Student: How does a nanobody grip a site where charged side chains surround exposed hydrophobic groups and backbone? The target is the catalytic subunit of bacterial molybdopterin synthase.

Target: MFKITTEPIDVQAVNDVVKRPSDGAVVTFDGIVRDNFDGRAVHSLEYEAYAEMAEKKMAEIGAEVRNKFAVGEIAMVHRLGALGIGESSIVIAVAAPHRHAAFEACAYAMDRVKEEVPIWKKEFFDDGDAHWVNQN

Starting nanobody: QVKLEESGGGLVQAGGSLRLSCAASGRTSSINAVGWFRQTPGKERELVAAIIISDGEAHYADSVKGRFTISRDNAKSTVYLQMNSLKPEDTAVYYCAAKLRGSFDSYWGPGTQVTVSS

Predicted complex (target, then binder):
């Protein structure tokens, strides 16, 4: 499952989709919106992307992860639109027979998503202005 | 660090054309994708076109498909938005934004005004 959504991410559903009887571990990365950025208070974030473009890149990363690590299924879901503090922006779940490969693959997958997937982020600060994140 | 600067905006009659440019400077090799956004006063920003720098794959909002074309010139570190068959509803400030490799952080240009008169 490699999905872009405008709805809140059901983290448990992402975990459940990768589970298989042959696997002994599921590792999940839940990327959540923090209440601060660069020392400034943040009250919300906005994410934008074209779903087809982003989903294609996530699927390519998923195939790469399965080729590189001893893992079973991998799932990735990224949410678009406006998100509040504590909401999940991205969830990655990796199932594997053994925990070490699942941990390594999940971390690798998240790094590859940040590297390749074309998603733009805008932060809204508590100082009363909405700002697009520039040059950082 | 990456800096972006848009140019090519202006006043044009409905049905006319404009070509926007987004010139990037600094560590431009780190740019993964460029999007063109537009914003009308009082409305939310809209992503109208995006291009992957490495392979040239492009995507468009339904409102501009068939009228707008995004392209790149990697040698000049510049991304273009060709806007044809312009309509009054295309009036907005247009921003280019670069998404860098290894981060979800984005770099934005200061914007260029496009005004389409009826």

Tutor: It must cover the greasy groups while satisfying nearby charges and hydrogen bonds. Every structure and binding effect here is computed, not measured. Numbering is sequential along each chain. Changes are always in the binder, and the residues they contact are the target's. Each trial is compared with the parent, the best design so far.

Student: The first trial has I to M at position 52 and D to S at 55 in CDR2, with A to D at 97 and F to S at 104 in CDR3. I52 rests on M53 and P118, A97 hydrogen-bonds through backbone to W120, and F104 covers M110, V113 and K114. What's the verdict?

Tutor: Unfavourable: predicted binding is far weaker, with no reliable pose. Losing hydrophobic cover and putting a charge beside W120 could both hurt.

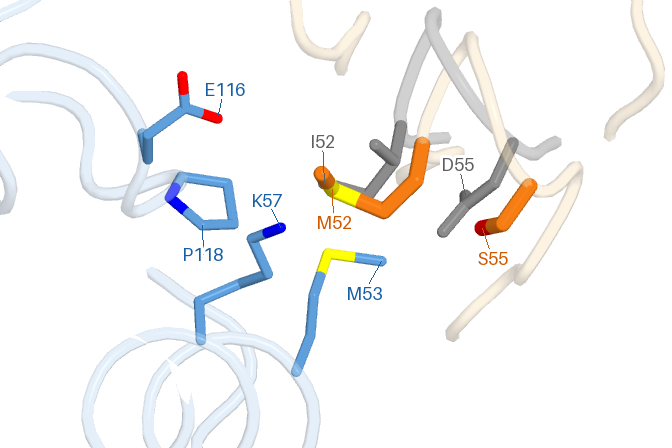
I to M at 52 and D to S at 55 near target M53, K57 and P118, with old side chains gray, new ones orange and target residues blue. Dashes in these pictures mark polar contacts in a single prediction; only those that persist from model to model count as bonds in the text.

Student: Next come N to L at 32 in CDR1, I to Y at 52 and F to M at 104. N32 hydrogen-bonds to E116's backbone. Better or worse?

Tutor: A better binder, by prediction, and the new parent. L32 lies against E116 and P118, Y52 adds K57 to the isoleucine's contacts, and M104 retains M110 and K114. Broader packing around P118 may help, though no change is isolated.

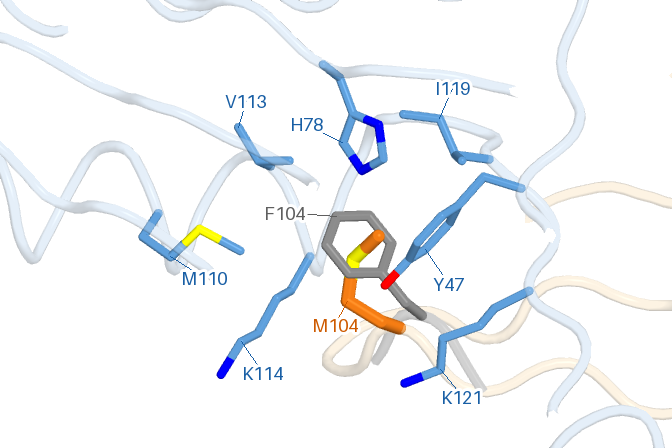
F to M at 104 beside target M110, V113 and K114.

Student: Take L to G at 32, Y to K at 52, A to T at 98 and D to K at 105. The first two cover P118, A98 grazes W120, and D105 has no stable partner. Is recognition compromised?

Tutor: Yes, severely in the prediction, and the pose is uncertain. Glycine removes packing, while lysine at 52 might repel target K57.

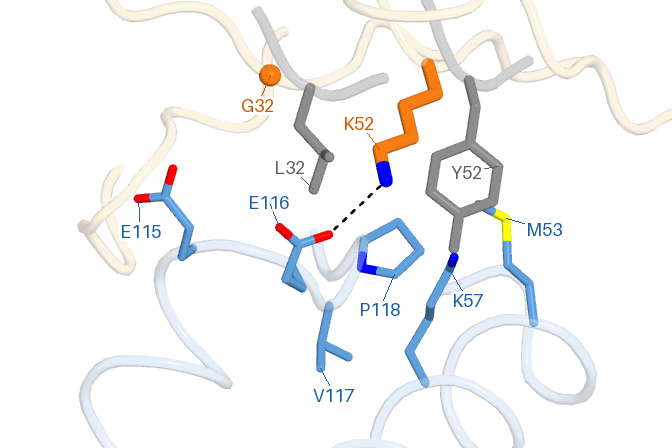
Y to K at 52 and L to G at 32 near target K57, E116 and P118.

Student: How about L to T at 32, A to R at 98, G to S at 102 and Y to L at 107? G102 makes backbone hydrogen bonds with K114 and E115, and Y107 contacts N134.

Tutor: Unfavourable, with much weaker predicted binding. T32 bonds to E115's backbone, but S102 loses glycine's bonds, R98 and L107 make only glancing contact, and binder Y52 leaves P118. The close backbone approach at 102 may need glycine.

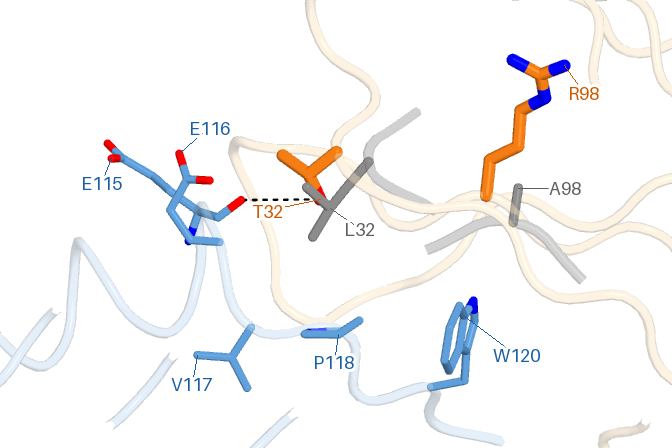
L to T at 32 and A to R at 98 near target E115, P118 and W120.

Student: At largely the same sites, do L to Y at 32, G to A at 102, D to E at 105 and Y to V at 107 make a better or worse binder?

Tutor: Far worse, as modelled, with no trustworthy pose. Even a methyl at 102 might crowd the backbone pairing, though the other changes could be responsible.

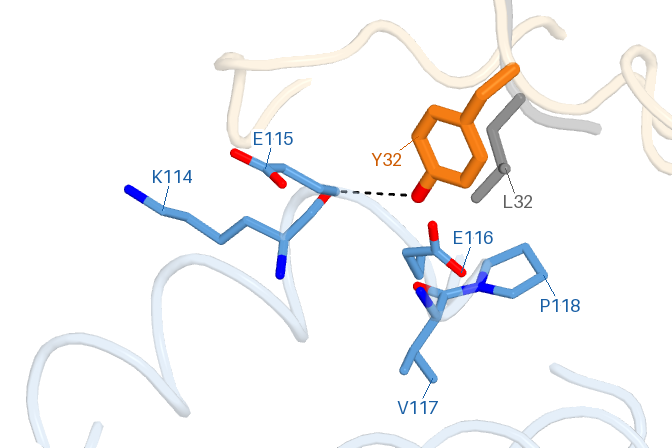
L to Y at 32 near target E116, V117 and P118.

Student: Consider H to Y at 59, K to R at 99, S to T at 103 and Y to L at 107. H59 touches Y50 and M53, K99 lies on W120 and bonds to K114's backbone, and S103 brushes K114. Does recognition suffer?

Tutor: No, predicted recognition improves, and this becomes the parent. R99 hydrogen-bonds to the backbone of V113, K114, V117 and I119, and Y59 adds E52. T103 still only brushes K114, and L107 has no lasting contact. Arginine's multiple donors plausibly suit those backbone carbonyls.

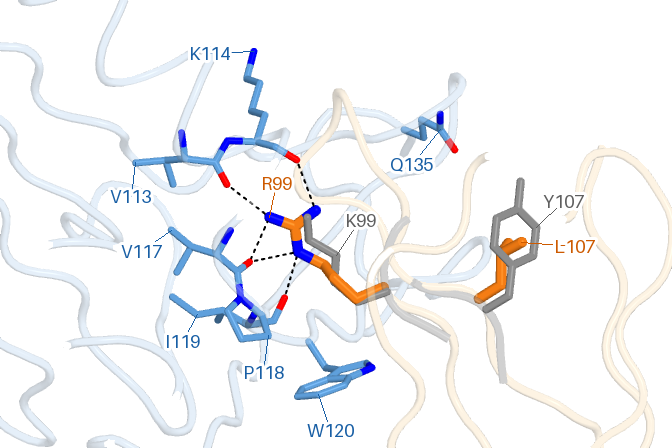
K to R at 99 and Y to L at 107 with target V113, K114, V117, I119 and Q135.

Student: What's the verdict on L to F at 32, A to V at 98, R to Y at 99 and S to I at 106? R99 makes those bonds, and S106 touches W120 and bonds to K121's backbone.

Tutor: Strongly unfavourable in the model, which finds no convincing pose. Tyrosine cannot reproduce arginine's donors, and isoleucine lacks serine's hydroxyl, so lost backbone bonds are a likely cost.

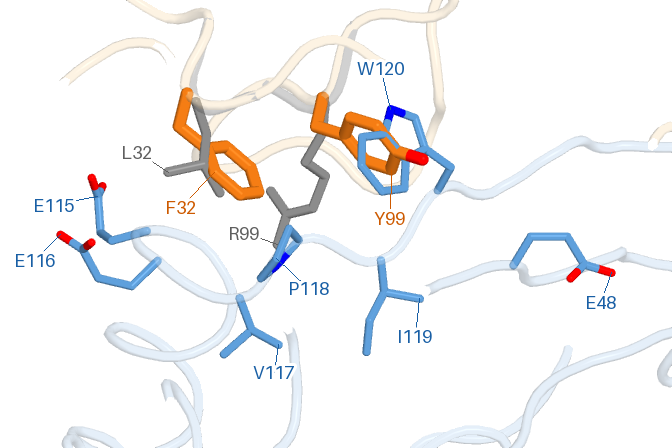
R to Y at 99 and L to F at 32, overlaid on the parent's pose near target V117, I119 and W120.

Student: Now L to W at 32, G to Y at 35, E to Q at 57 and Y to D at 59. G35 skims W120, E57 salt-bridges to K56, and Y59 covers Y50, E52 and M53. Better or worse?

Tutor: Much worse, by prediction, without a dependable pose. The big rings may crowd the interface, glutamine forfeits the charge pair, and aspartate could repel target E52.

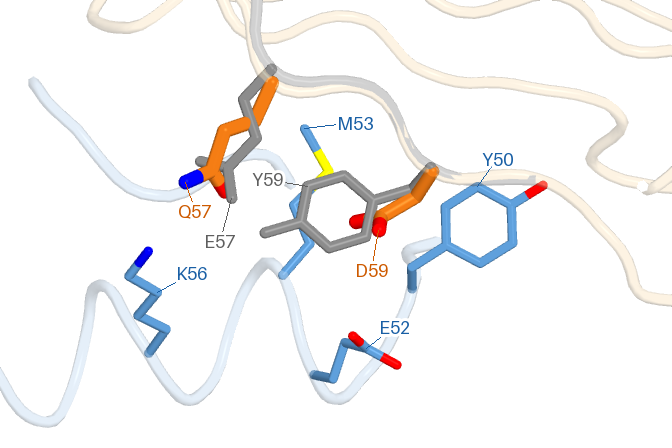
Y to D at 59 and E to Q at 57, overlaid on the parent's pose near target Y50, E52 and K56.

Student: Do V to M at 34, Y to L at 52 and Y to H at 59 compromise recognition? V34 just reaches W120, and Y52 spans M53, K57 and P118.

Tutor: Yes, predicted recognition declines. M34 adds nothing, L52 loses K57, H59 loses E52, and binder A97's backbone bond to W120 disappears. Reduced coverage of the target helix may contribute.

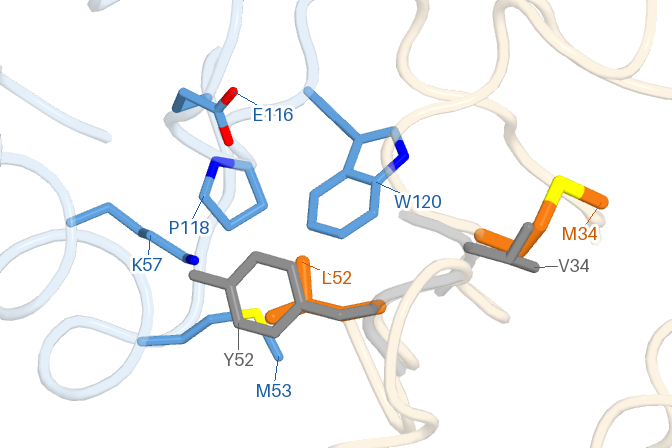
Y to L at 52 and V to M at 34 near target M53, K57, P118 and W120.

Student: And A to T at 58, Y to H at 59, R to K at 99 and L to R at 100? A58 has no steady partner, L100 grazes K114, and Y59 and R99 hold the contacts described earlier.

Tutor: Favourable: predicted binding improves, giving a new parent. T58 makes a backbone hydrogen bond with Y50, R100 reaches Q135, and binder Y52 gains hydrogen bonds to E116. Yet H59 touches only Y50, K99 bonds only to K114, and binder L47 loses its bond to Y50. The gains apparently outweigh the losses, so neither Y59 nor R99 is essential.

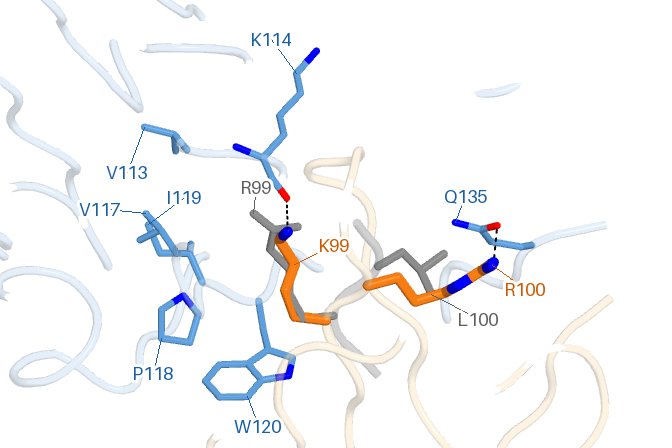
R to K at 99 and L to R at 100 near target K114, W120 and Q135.

Student: Try A to L at 33, E to I at 57, K to R at 99 and R to L at 100. A33 and K99 sit against W120, E57 now against M53, and R100 against Q135. Better or worse?

Tutor: A far worse binder, computationally. L33 adds P118 and R99 regains backbone bonds, but I57 makes no lasting contact, L100 loses Q135, and binder Y52 leaves K57. Arginine at 99 was tolerated before, so the other changes seem likelier causes.

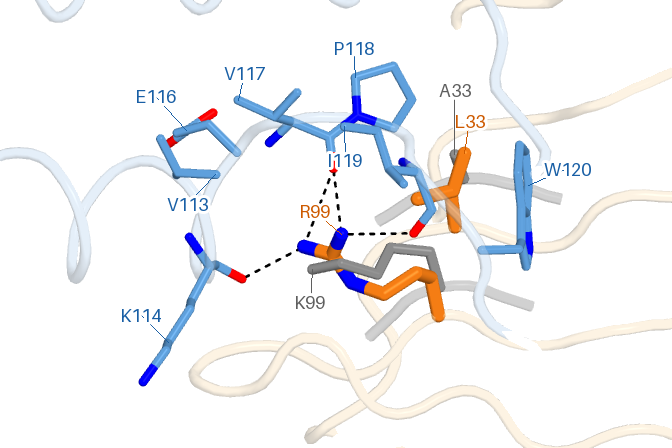
K to R at 99 and A to L at 33 near target K114, P118, I119 and W120.

Student: Is recognition compromised by L to V at 32, T to L at 58, R to M at 100 and S to R at 106? L32 now covers E116 and V117, while the others engage Y50, Q135 and K121 respectively.

Tutor: Yes, greatly, in a model whose pose shifts. V32 keeps only E116, and the Y50 bond at 58 and Q135 contact at 100 vanish. R106 trades its backbone bond for a place beside K122, where like charges probably repel.

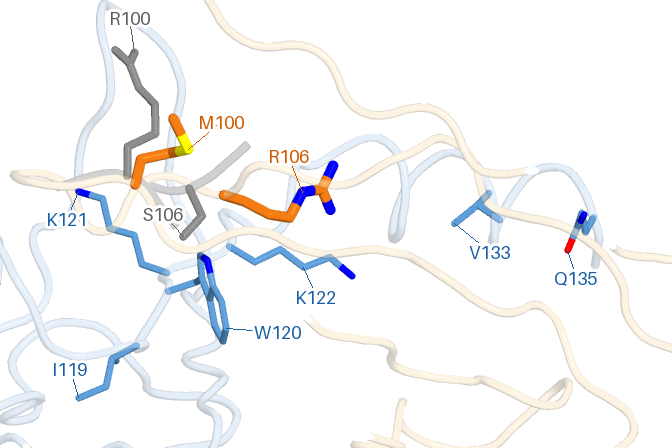
S to R at 106 and R to M at 100 near target K121, K122 and Q135.

Student: What about V to E at 34, H to I at 59, R to T at 100 and M to N at 104? H59 touches Y50, and M104 nestles against M110, K114 and I119.

Tutor: Unfavourable, with far weaker predicted binding and an unresolved pose. Asparagine, like serine earlier, seems too short and polar for the patch under 104.

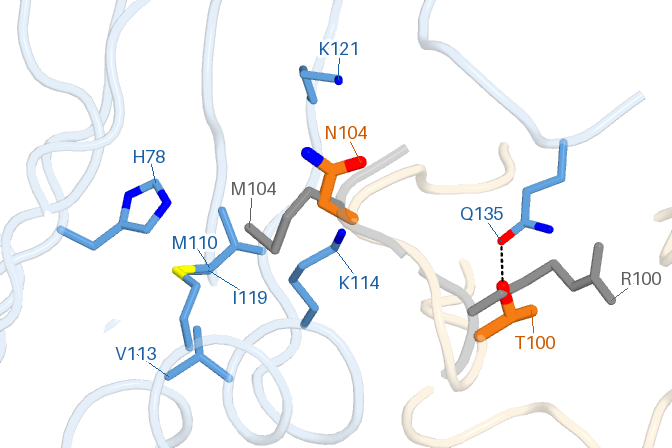
M to N at 104 and R to T at 100 near target M110, K114, I119 and Q135.

Student: Take L to D at 32, A to T at 97, A to V at 98 and T to N at 103. L32 lies on E116, A97 fits against W120, and the other two make glancing contacts. Better or worse?

Tutor: Much worse in the prediction, with no credible pose. Aspartate may repel E116, and branched side chains could disturb the fit around W120.

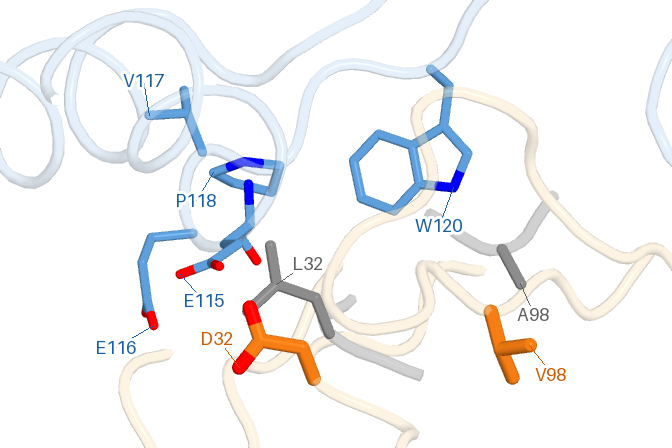
L to D at 32 and A to V at 98 near target E115, E116 and W120.

Student: Do L to S at 32, Y to F at 52, D to G at 55 and K to S at 99 compromise recognition? Y52 bonds to E116, K99 bonds to K114, and D55 skims M53.

Tutor: Yes, predicted recognition falls sharply, leaving the pose unsettled. Phenylalanine lacks the bonding hydroxyl, and the serines probably cannot reach their predecessors' partners.

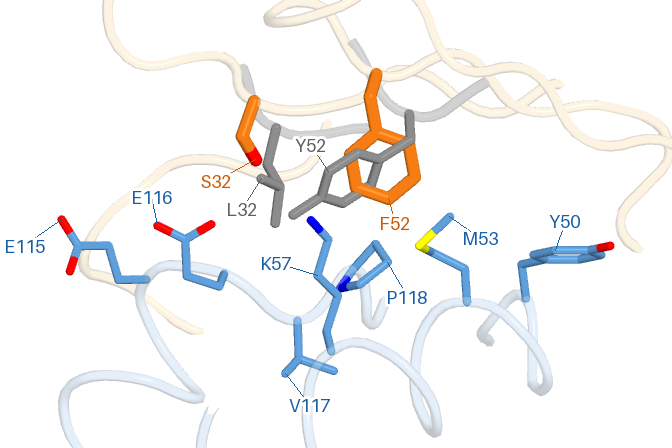
Y to F at 52 and L to S at 32 near target M53, E116 and P118.

Student: What's the verdict on A to S at 33, Y to K at 52, T to S at 103 and D to Y at 105? A33 and Y52 cover W120 and P118, and D105 now salt-bridges to K121.

Tutor: Very unfavourable for predicted binding, with no reliable pose. Losing both the ring at 52 and that charge pair could explain it.

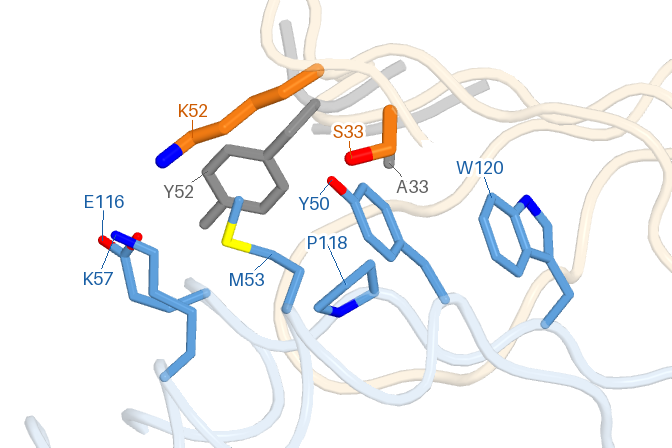
Y to K at 52 and A to S at 33, overlaid on the parent's pose near target K57, P118 and W120.

Student: Then Y to F at 52, S to R at 106 and L to F at 107. Y52 and S106 hydrogen-bond to E116 and K121, and L107 now touches N134 and Q135. Better or worse?

Tutor: Far worse, as computed, and the pose is doubtful. Two hydroxyls go, and arginine may again meet target K122, but the effects cannot be separated.

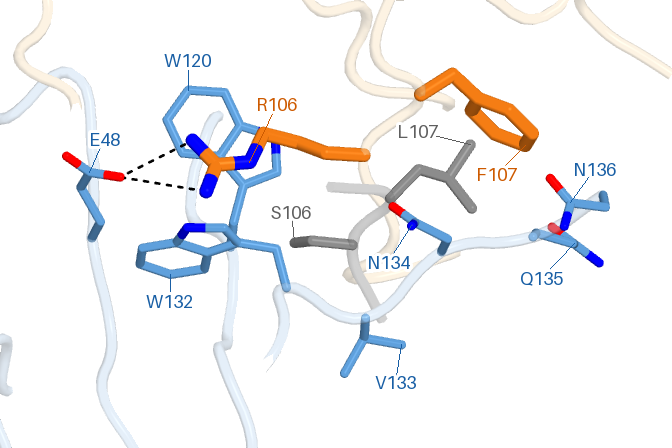
S to R at 106 and L to F at 107 near target W120, N134 and Q135.

Student: Which design is best overall, and what does this target want?

Tutor: The last parent, predicted to bind far better than the start, with a confidently modelled interface. It carries forward L32, Y52, T58, R100, T103, M104 and L107.

Final nanobody: QVKLEESGGGLVQAGGSLRLSCAASGRTSSILAVGWFRQTPGKERELVAAIYISDGETHYADSVKGRFTISRDNAKSTVYLQMNSLKPEDTAVYYCAAKRRGTMDSLWGPGTQVTVSS

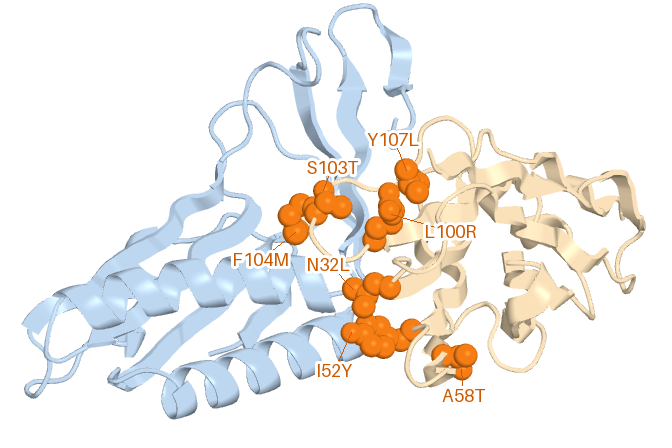
The final complex, target pale blue and binder pale orange, with side chains that differ from the start as orange spheres.

Tutor: Changes came in groups, so individual roles remain inferences. The predictions favor leucine at 32 against E116 and V117, tyrosine at 52 bridging M53, K57, E116 and P118, and a sizeable hydrophobe at 104 against M110 and K114. Target W120 is central, met by binder F37, small residues at 33 and 97, and lysine or arginine at 99, which also bonds to target backbone.

They also favor keeping G102 and S106 for backbone bonds, binder R45, R101 and D105 opposite target E46, E116 and K121, and T58, H59 and R100 against Y50 and Q135. They argue against bulk crowding W120, short polar residues at 104, acid at 32, and positive charge at 52 or 106.